The starting design is a 116-residue nanobody (VHH) against a 2'-5' RNA ligase from Actinomycetes. It sits across strands near the target's C-terminus and the neighbouring helices and loops, using all three CDRs and a little framework. All structures and binding effects described here are computed, and none has been measured in a lab.

Target sequence: MRTVGVSIAVPEPYFSQLREMRRAAGDPQADAVPPHVTLMPPTEVADGLIPAFTTHLHDVARDFAPFDMILRGTGTFRPTSPVVFVQLAQGVDSCEQLESAVRSGPIGRDLEFRYHPHVTIAHHVDDGALTHAFEVNKHYEAAFTVSEFHLYFQEDDGVWSPVEAFPLQG

Starting nanobody: QVQLVESGGGLVRTGGSLRLSCAASGSIPWDNRHKWYRQAPGLQREWIATIGGYDFVLYASSVEGRFTGSRENEETVYLYLNNLEPEDTAVYYCEVLSFGKIRRYWGQGTQVTVSS

The two are predicted to dock like this:
């Protein structure tokens, strides 16, 4: 068994900017989890299924074209979840379609909540820190082309590392 | 080309201290994460410490309280080895993970030998 995730990585200079926002919020995960848009949340997977899952991810990437993403402004999942994030102003439909395709393979998941693509910038901090992160970053904007997504493993020290890129070729 | 160089190893007596350094040269992206590992003869490589940022350092339980990791800048990290014991004898390696390239880089290692 190992814990995997599938995500769209945010390129530079936005990678560094978003990671610094998370550090500034005091989030202890800022250096353990790179900035990302989740396609599959942390999921325990038998080691024997990883090759089939990887093949599925390549098949998904083959079917989808690169697309533009715009990050703009902040949102929060409070009171349901103590999270502040940067919202997508563009690319939501593409992320929704990718997420659906990713979870329709050998590692299937039923959703408990509607998928909402976002970039987390504060979690595991108190409510005051969440509100501060929300307010100070509310004018943030980023724009880039999404040309791939990544498979991540959670390592023995609890930090997340990318292990393979899946170029969009559709 | 990425080049990582560990240094600072050597022979010390039980109870002694060393400072290991890991210096990167060339084009390593500074959005990296550094780790320290060690490998004693005939054993598997053992994770010791993870250095993500200036305030983010994790330690394996076998070294916590005796070893201290720190970052000088984006290119250079240290591992301070204190109260060394013979079982700390190993080759110590630095690893850097480049998130942009999805690639791990290793140095050649530096030998630490602790005599009784």
């Amino acid at each position: 068994m190992r814990t995997v995730g599938v995500s769209i990585a945010v390129p530079e200079p936005y990678f560094s900017q978003l990671r610094e926002m998370r550090r500034a919020a005091g989030d202890p995960q800022a250096d353990a989890v790179p900035p990302h848009v989740t396609l599959m949340p942390p999921t325990e997977v038998a080691d024997g299924l990883i090759p089939a899952f990887t093949t599925h991810l390549h098949d998904v990437a083959r079917d989808f074209a690169p697309f533009d993403m715009i990050l703009r402004g902040t949102g929060t999942f409070r009171p349901t979840s103590p999270v502040v994030f940067v919202q997508l102003a563009q690319g939501v439909d593409s992320c929704e379609q990718l997420e659906s395709a990713v979870r329709s393979g050998p590692i299937g998941r039923d959703l408990e909540f509607r998928y909402h693509p976002h970039v987390t910038i504060a979690h595991h901090v108190d409510d005051g820190a969440l509100t501060h992160a929300f307010e100070v970053n509310k004018h943030y904007e980023a724009a880039f082309t999404v040309s791939e997504f990544h498979l991540y493993f959670q390592e023995d020290d609890g930090v997340w590392s990318p292990v393979e890129a899946f170029p969009l070729q559709g | 080309q990425v080049q990582l160089v560990e240094s600072g190893g050597g022979l010390v007596r039980t109870g002694g201290s060393l400072r290991l350094s890991c210096a990167a040269s060339g084009s390593i992206p500074w959005d990296n994460r550094h780790k320290w590992y060690r490998q004693a003869p005939g054993l598997q490589r053992e994770w010791i410490a993870t250095i993500g940022g200036y305030d983010f350092v994790l330690y394996a339980s076998s070294v916590e309280g005796r070893f201290t990791g720190s970052r000088e800048n984006e290119e250079t990290v240290y591992l301070y080895l204190n109260n060394l014991e013979p079982e700390d004898t190993a080759v110590y390696y630095c690893e850097v993970l480049s998130f942009g390239k999805i690639r791990r880089y290793w140095g050649q290692g530096t030998q630490v030998t602790v005599s009784s």

Numbering is sequential along each chain, with no antibody scheme applied. In the starting model, binder K35, W47, T50, L58 and R104 gather around the target's acidic E155 and D157, while binder R33, L97 and I102 follow the strand from V159 to A165. Binder F56 and F99 reach toward the helices. Both chains have a D31, and the binder's lies by target E12 and F15.

## Trial 1: R103K

The R103K substitution is predicted to enhance affinity for the target, and it becomes the current lead. Neither arginine nor lysine makes a lasting target contact at this CDR3 position, and the positive charge is kept, so the contacts do not explain the gain.

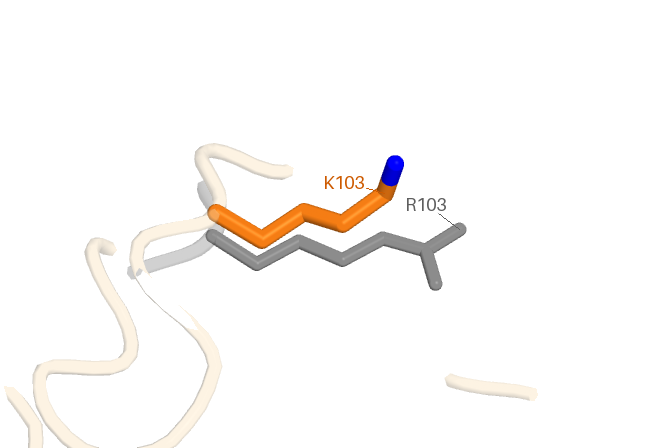
Close-up of R103K, with the old side chain in gray and the new one in orange; target residues, blue in these views, are too distant to appear here. In every panel, a dashed line is a polar contact in that particular model; some don't hold up in repeat predictions, and the text doesn't count them.

## Trial 2: G100V

Compared with the current lead, G100V is predicted to reduce affinity sharply and is dropped. G100 in CDR3 has no stable contact with the target, yet with valine the nanobody can no longer be placed reliably. Glycine allows backbone angles that a beta-branched residue resists, so it may help shape the loop that presents binder F99 and I102.

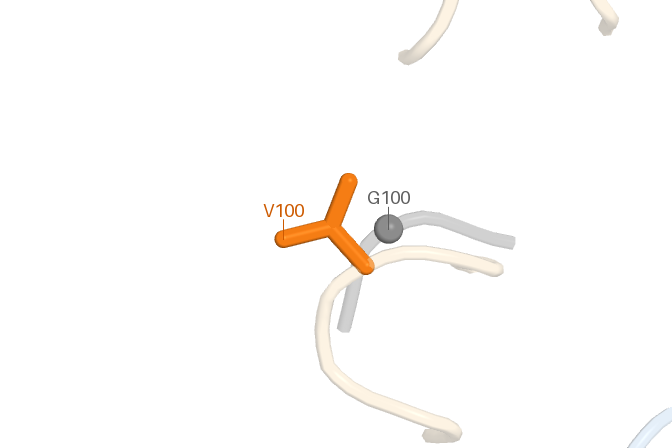
Close-up of G100V, with no target residue near enough to be drawn.

## Trial 3: F56Y

In the F56Y variant, predicted recognition of the target is much poorer, so phenylalanine stays. F56 in CDR2 rests against target D31, A32 and V159, whereas the variant has no dependable binding geometry. Tyrosine adds only a hydroxyl, which suggests that this partly nonpolar spot lacks either the room or a hydrogen-bond partner for it.

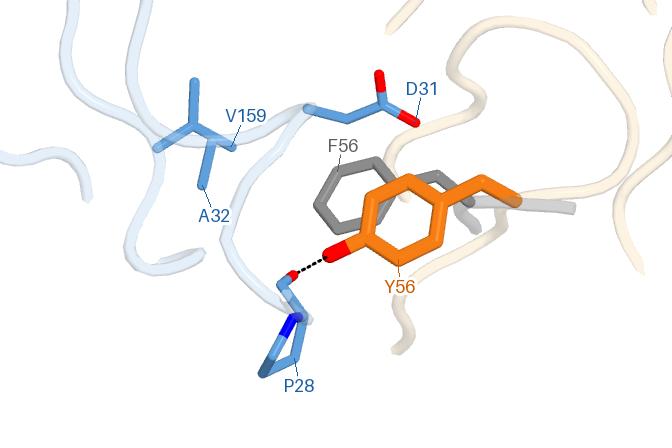
F56Y with target P28, D31, A32 and V159.

## Trial 4: T50S

For the modelled complex, T50S is a strongly affinity-reducing change and is not kept. T50 in CDR2 hydrogen-bonds to target D157, and with serine the placement of the binder becomes uncertain. Serine retains the hydroxyl, so threonine's methyl group may be what holds it in a useful orientation or supports the surrounding side chains.

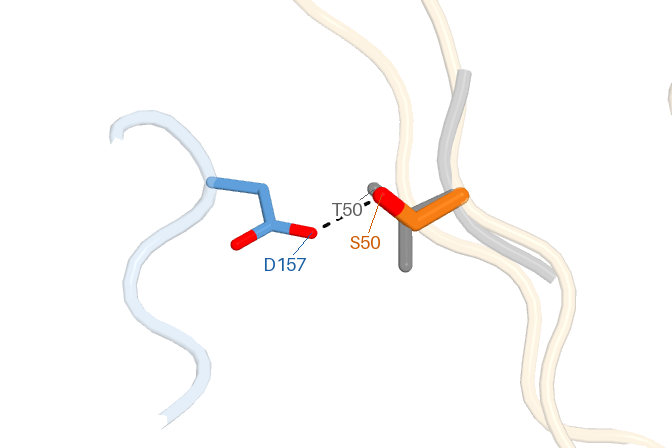
T50S with target D157.

## Trial 5: K35S

The model estimates that K35S greatly diminishes binding, and the current lead stands. K35 in CDR1 forms salt bridges with target E155 and D157. The variant gives no trustworthy complex to inspect, but a short, neutral serine would probably leave those carboxylates without a well-placed countercharge.

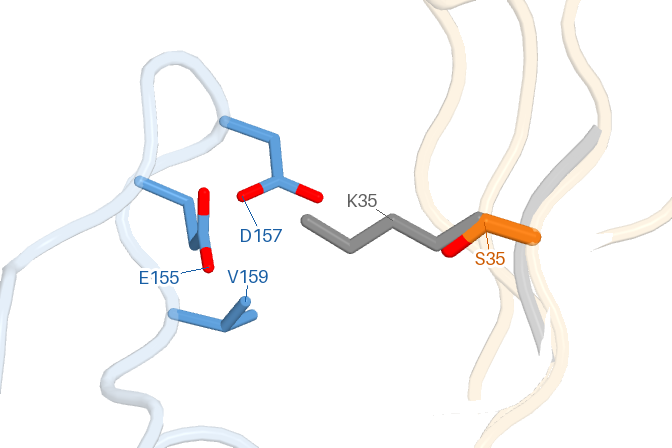
K35S, laid onto the earlier design's pose, with target E155, D157 and V159.

## Trial 6: L58G

Placed in the current lead, L58G shifts predicted binding very unfavorably and is discarded. L58 in CDR2 lies against target D157, and the glycine variant does not settle into a convincing pose. Removing the side chain plausibly uncovers the polar interactions around that aspartate, and glycine may also loosen the binder's backbone.

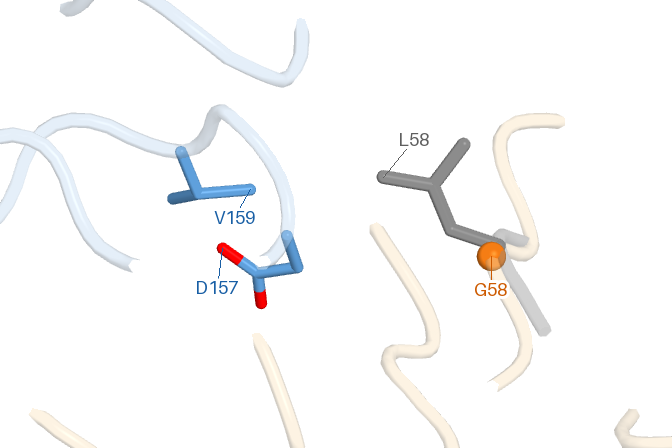
L58G with target D157 and V159.

## Trial 7: R104T

The R104T substitution is predicted to reduce affinity substantially, so arginine is retained. R104 in CDR3 makes a salt bridge with target E155, while the variant's position on the target is too uncertain to assign contacts. Threonine has neither the charge nor the reach of arginine. Together with K35S, this suggests that the acidic patch needs long, positive partners.

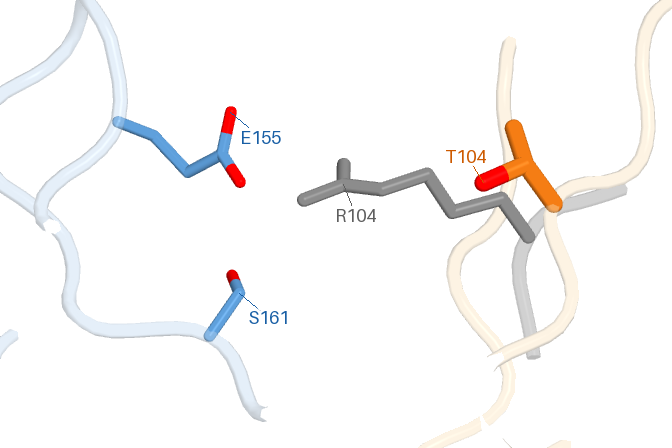
R104T with target E155 and S161.

## Trial 8: R33E

Relative to the current lead, R33E is predicted to reduce affinity severely and is set aside. R33 in CDR1 runs along target V159 and hydrogen-bonds to S161 and the backbone of W160. No reliable arrangement emerges with glutamate. It replaces a hydrogen-bond donor with an acceptor and brings negative charge toward an already acidic surface, either of which could account for the loss.

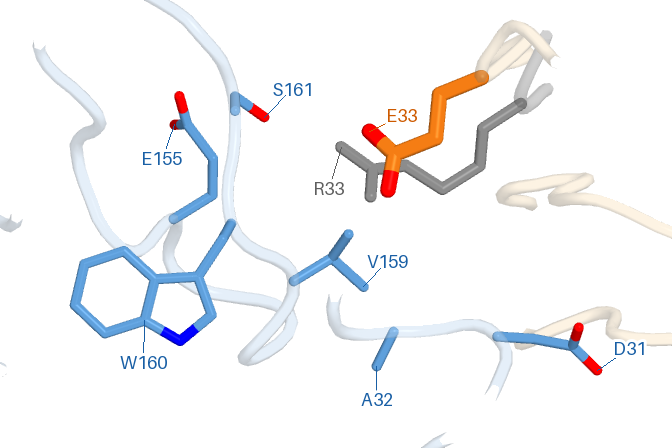
R33E with target D31, A32, E155, V159, W160 and S161.

## Trial 9: Y54S

In the Y54S variant, predicted recognition of the target is better, and the substitution joins R103K in the current lead. Y54 in CDR2 leans on target R23, whereas serine makes no persistent contact. A lost contact does not by itself explain an improvement. Perhaps accommodating the bulky ring costs more than its contact returns.

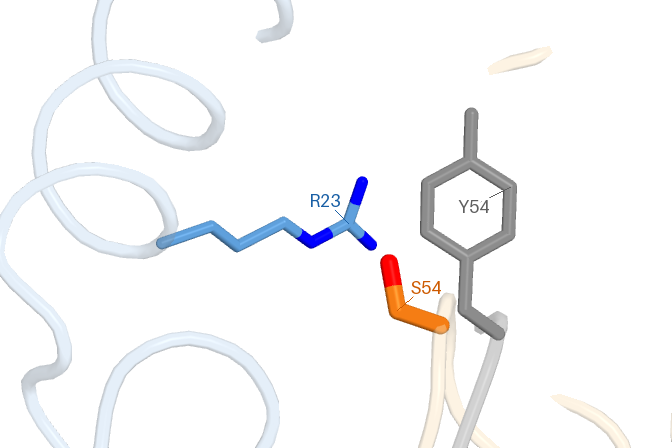
Y54S with target R23.

## Trial 10: G100V

For the modelled complex, now carrying Y54S, G100V is a strongly affinity-reducing change and is again rejected. Neither glycine nor valine engages the target consistently from this CDR3 position. Seeing the same penalty in both backgrounds supports the inference that the glycine matters for the shape of the loop.

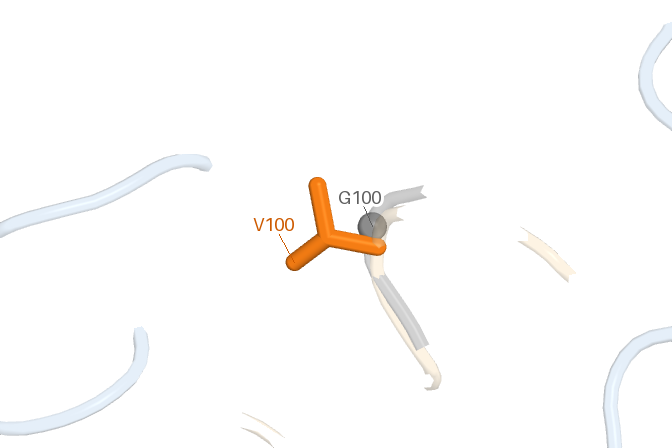
G100V in close-up, with no target residue within drawing range.

## Trial 11: L97M

The model estimates that L97M leaves binding about the same, and the current lead keeps leucine. L97 in CDR3 touches target S161, while methionine touches the adjacent P162 instead. These side chains are hydrophobic and similar in size, so one modest contact seems to stand in for the other.

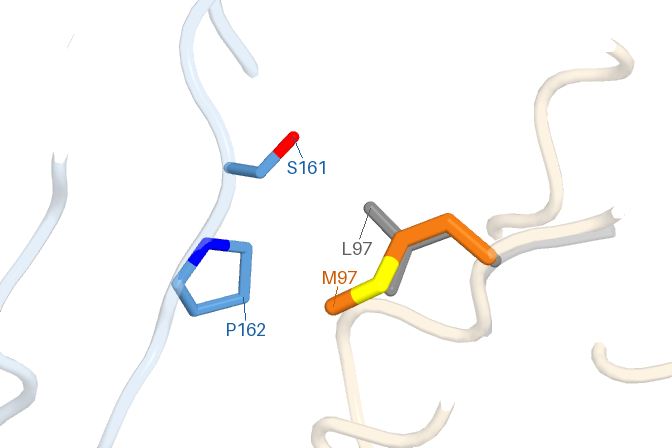
L97M with target S161 and P162.

## Trial 12: F56L

Introduced into the current lead, F56L shifts computed binding very unfavorably and is not carried forward. Leucine still contacts target D31 and adds a backbone hydrogen bond to it, but loses phenylalanine's contacts with target A32 and V159. Elsewhere in CDR2, G53 loses its backbone hydrogen bond to target D31. The smaller side chain appears unable to span the gap between helix and strand as the ring does.

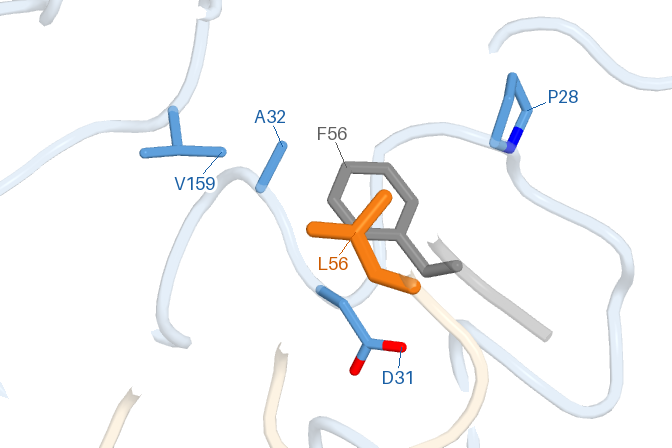
F56L with target P28, D31, A32 and V159.

## Trial 13: F56I

The F56I substitution is predicted to reduce affinity by a wide margin, leaving the current lead unchanged. Where phenylalanine meets target D31, A32 and V159, isoleucine yields no well-defined complex. Tyrosine, leucine and isoleucine all fare much worse, so the site seems to favor a flat, unsubstituted ring, with hydrophobicity alone being insufficient.

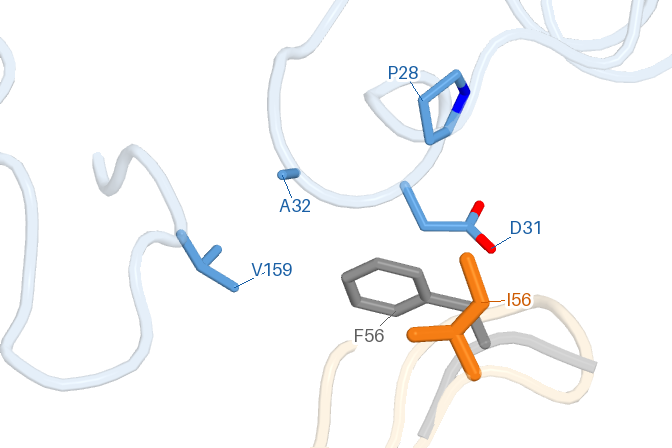
F56I with target P28, D31, A32 and V159.

## Trial 14: R33Y

Compared with the current lead, R33Y is predicted to reduce affinity, and arginine stays. Tyrosine keeps the contact with target V159 but gives up the hydrogen bonds to W160 and S161. It instead hydrogen-bonds to target R19 and to the backbone of target D31, a residue it also rests against.

The rest of the interface adjusts. Binder W47 and T50 gain close contacts with target D156 and D157, respectively, while binder G53 loses its backbone hydrogen bond to target D31 and F56 loses touch with target A32. The penalty is milder than for glutamate, but both results suggest that a positive side chain bonded to the strand suits this position best.

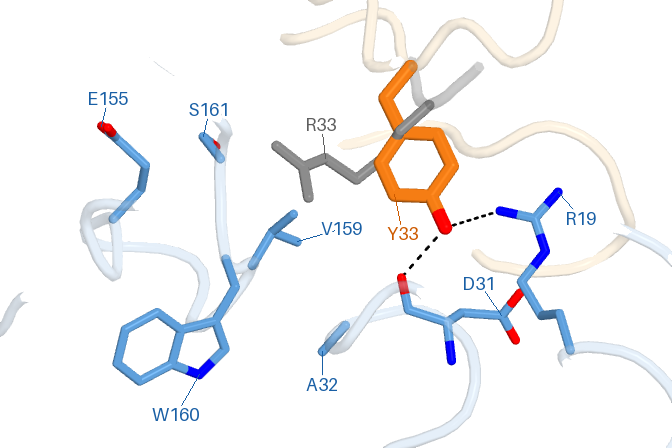
R33Y with target R19, D31, A32, E155, V159, W160 and S161.

## Trial 15: W30K

In the W30K variant, predicted recognition of the target is better, making it the current lead. Position 30 in CDR1 makes a backbone hydrogen bond to target R19 with either side chain. The difference appears next door, where binder D31 gains a backbone hydrogen bond and close contact with target E12. Lysine may offset the repulsion between those acidic residues, or removing the bulky tryptophan may let the loop settle closer.

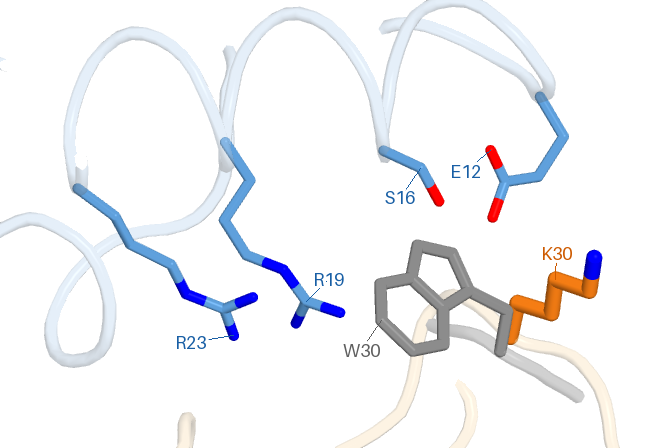
W30K with target E12, S16, R19 and R23.

## The final design

The best design overall carries W30K/Y54S/R103K. It is predicted to bind far better than the starting nanobody, and its interface is modelled with confidence.

Final nanobody: QVQLVESGGGLVRTGGSLRLSCAASGSIPKDNRHKWYRQAPGLQREWIATIGGSDFVLYASSVEGRFTGSRENEETVYLYLNNLEPEDTAVYYCEVLSFGKIKRYWGQGTQVTVSS

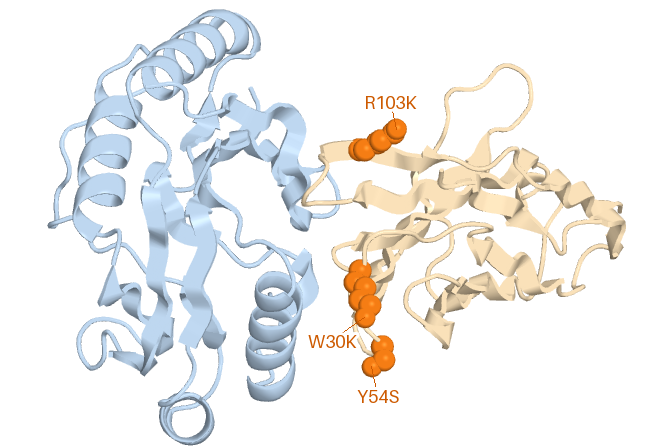
The whole final complex, with the target in pale blue, the binder in pale orange and the W30K/Y54S/R103K side chains as orange spheres.

## What this target wants from a binder

The predictions favor long, positive side chains facing target E155 and D157. Binder K35 and R104 supply them, as does R33, which in the final model forms a salt bridge with E155 alongside its hydrogen bonds to the strand. Around target D157, they also favor threonine at binder position 50 for hydrogen bonding and leucine at 58 for packing.

Among the nonpolar contacts, phenylalanine at binder position 56 outperforms every replacement tried, while position 97 accepts leucine or methionine. Binder W47 lies on target D157, F99 meets F15, P34 and P162, and I102 covers H150 and P162 through A165. Those binder positions are untested, so their importance rests on the modelled contacts alone.

The predicted gains come from the margins of the interface, with lysine at 30 and 103 and a small serine at 54. The changes to avoid are removing or reversing the positive charges at 33, 35 and 104, trimming the side chains at 50 and 58, altering the ring at 56, and putting valine in place of G100, even though that glycine has no lasting contact with the target.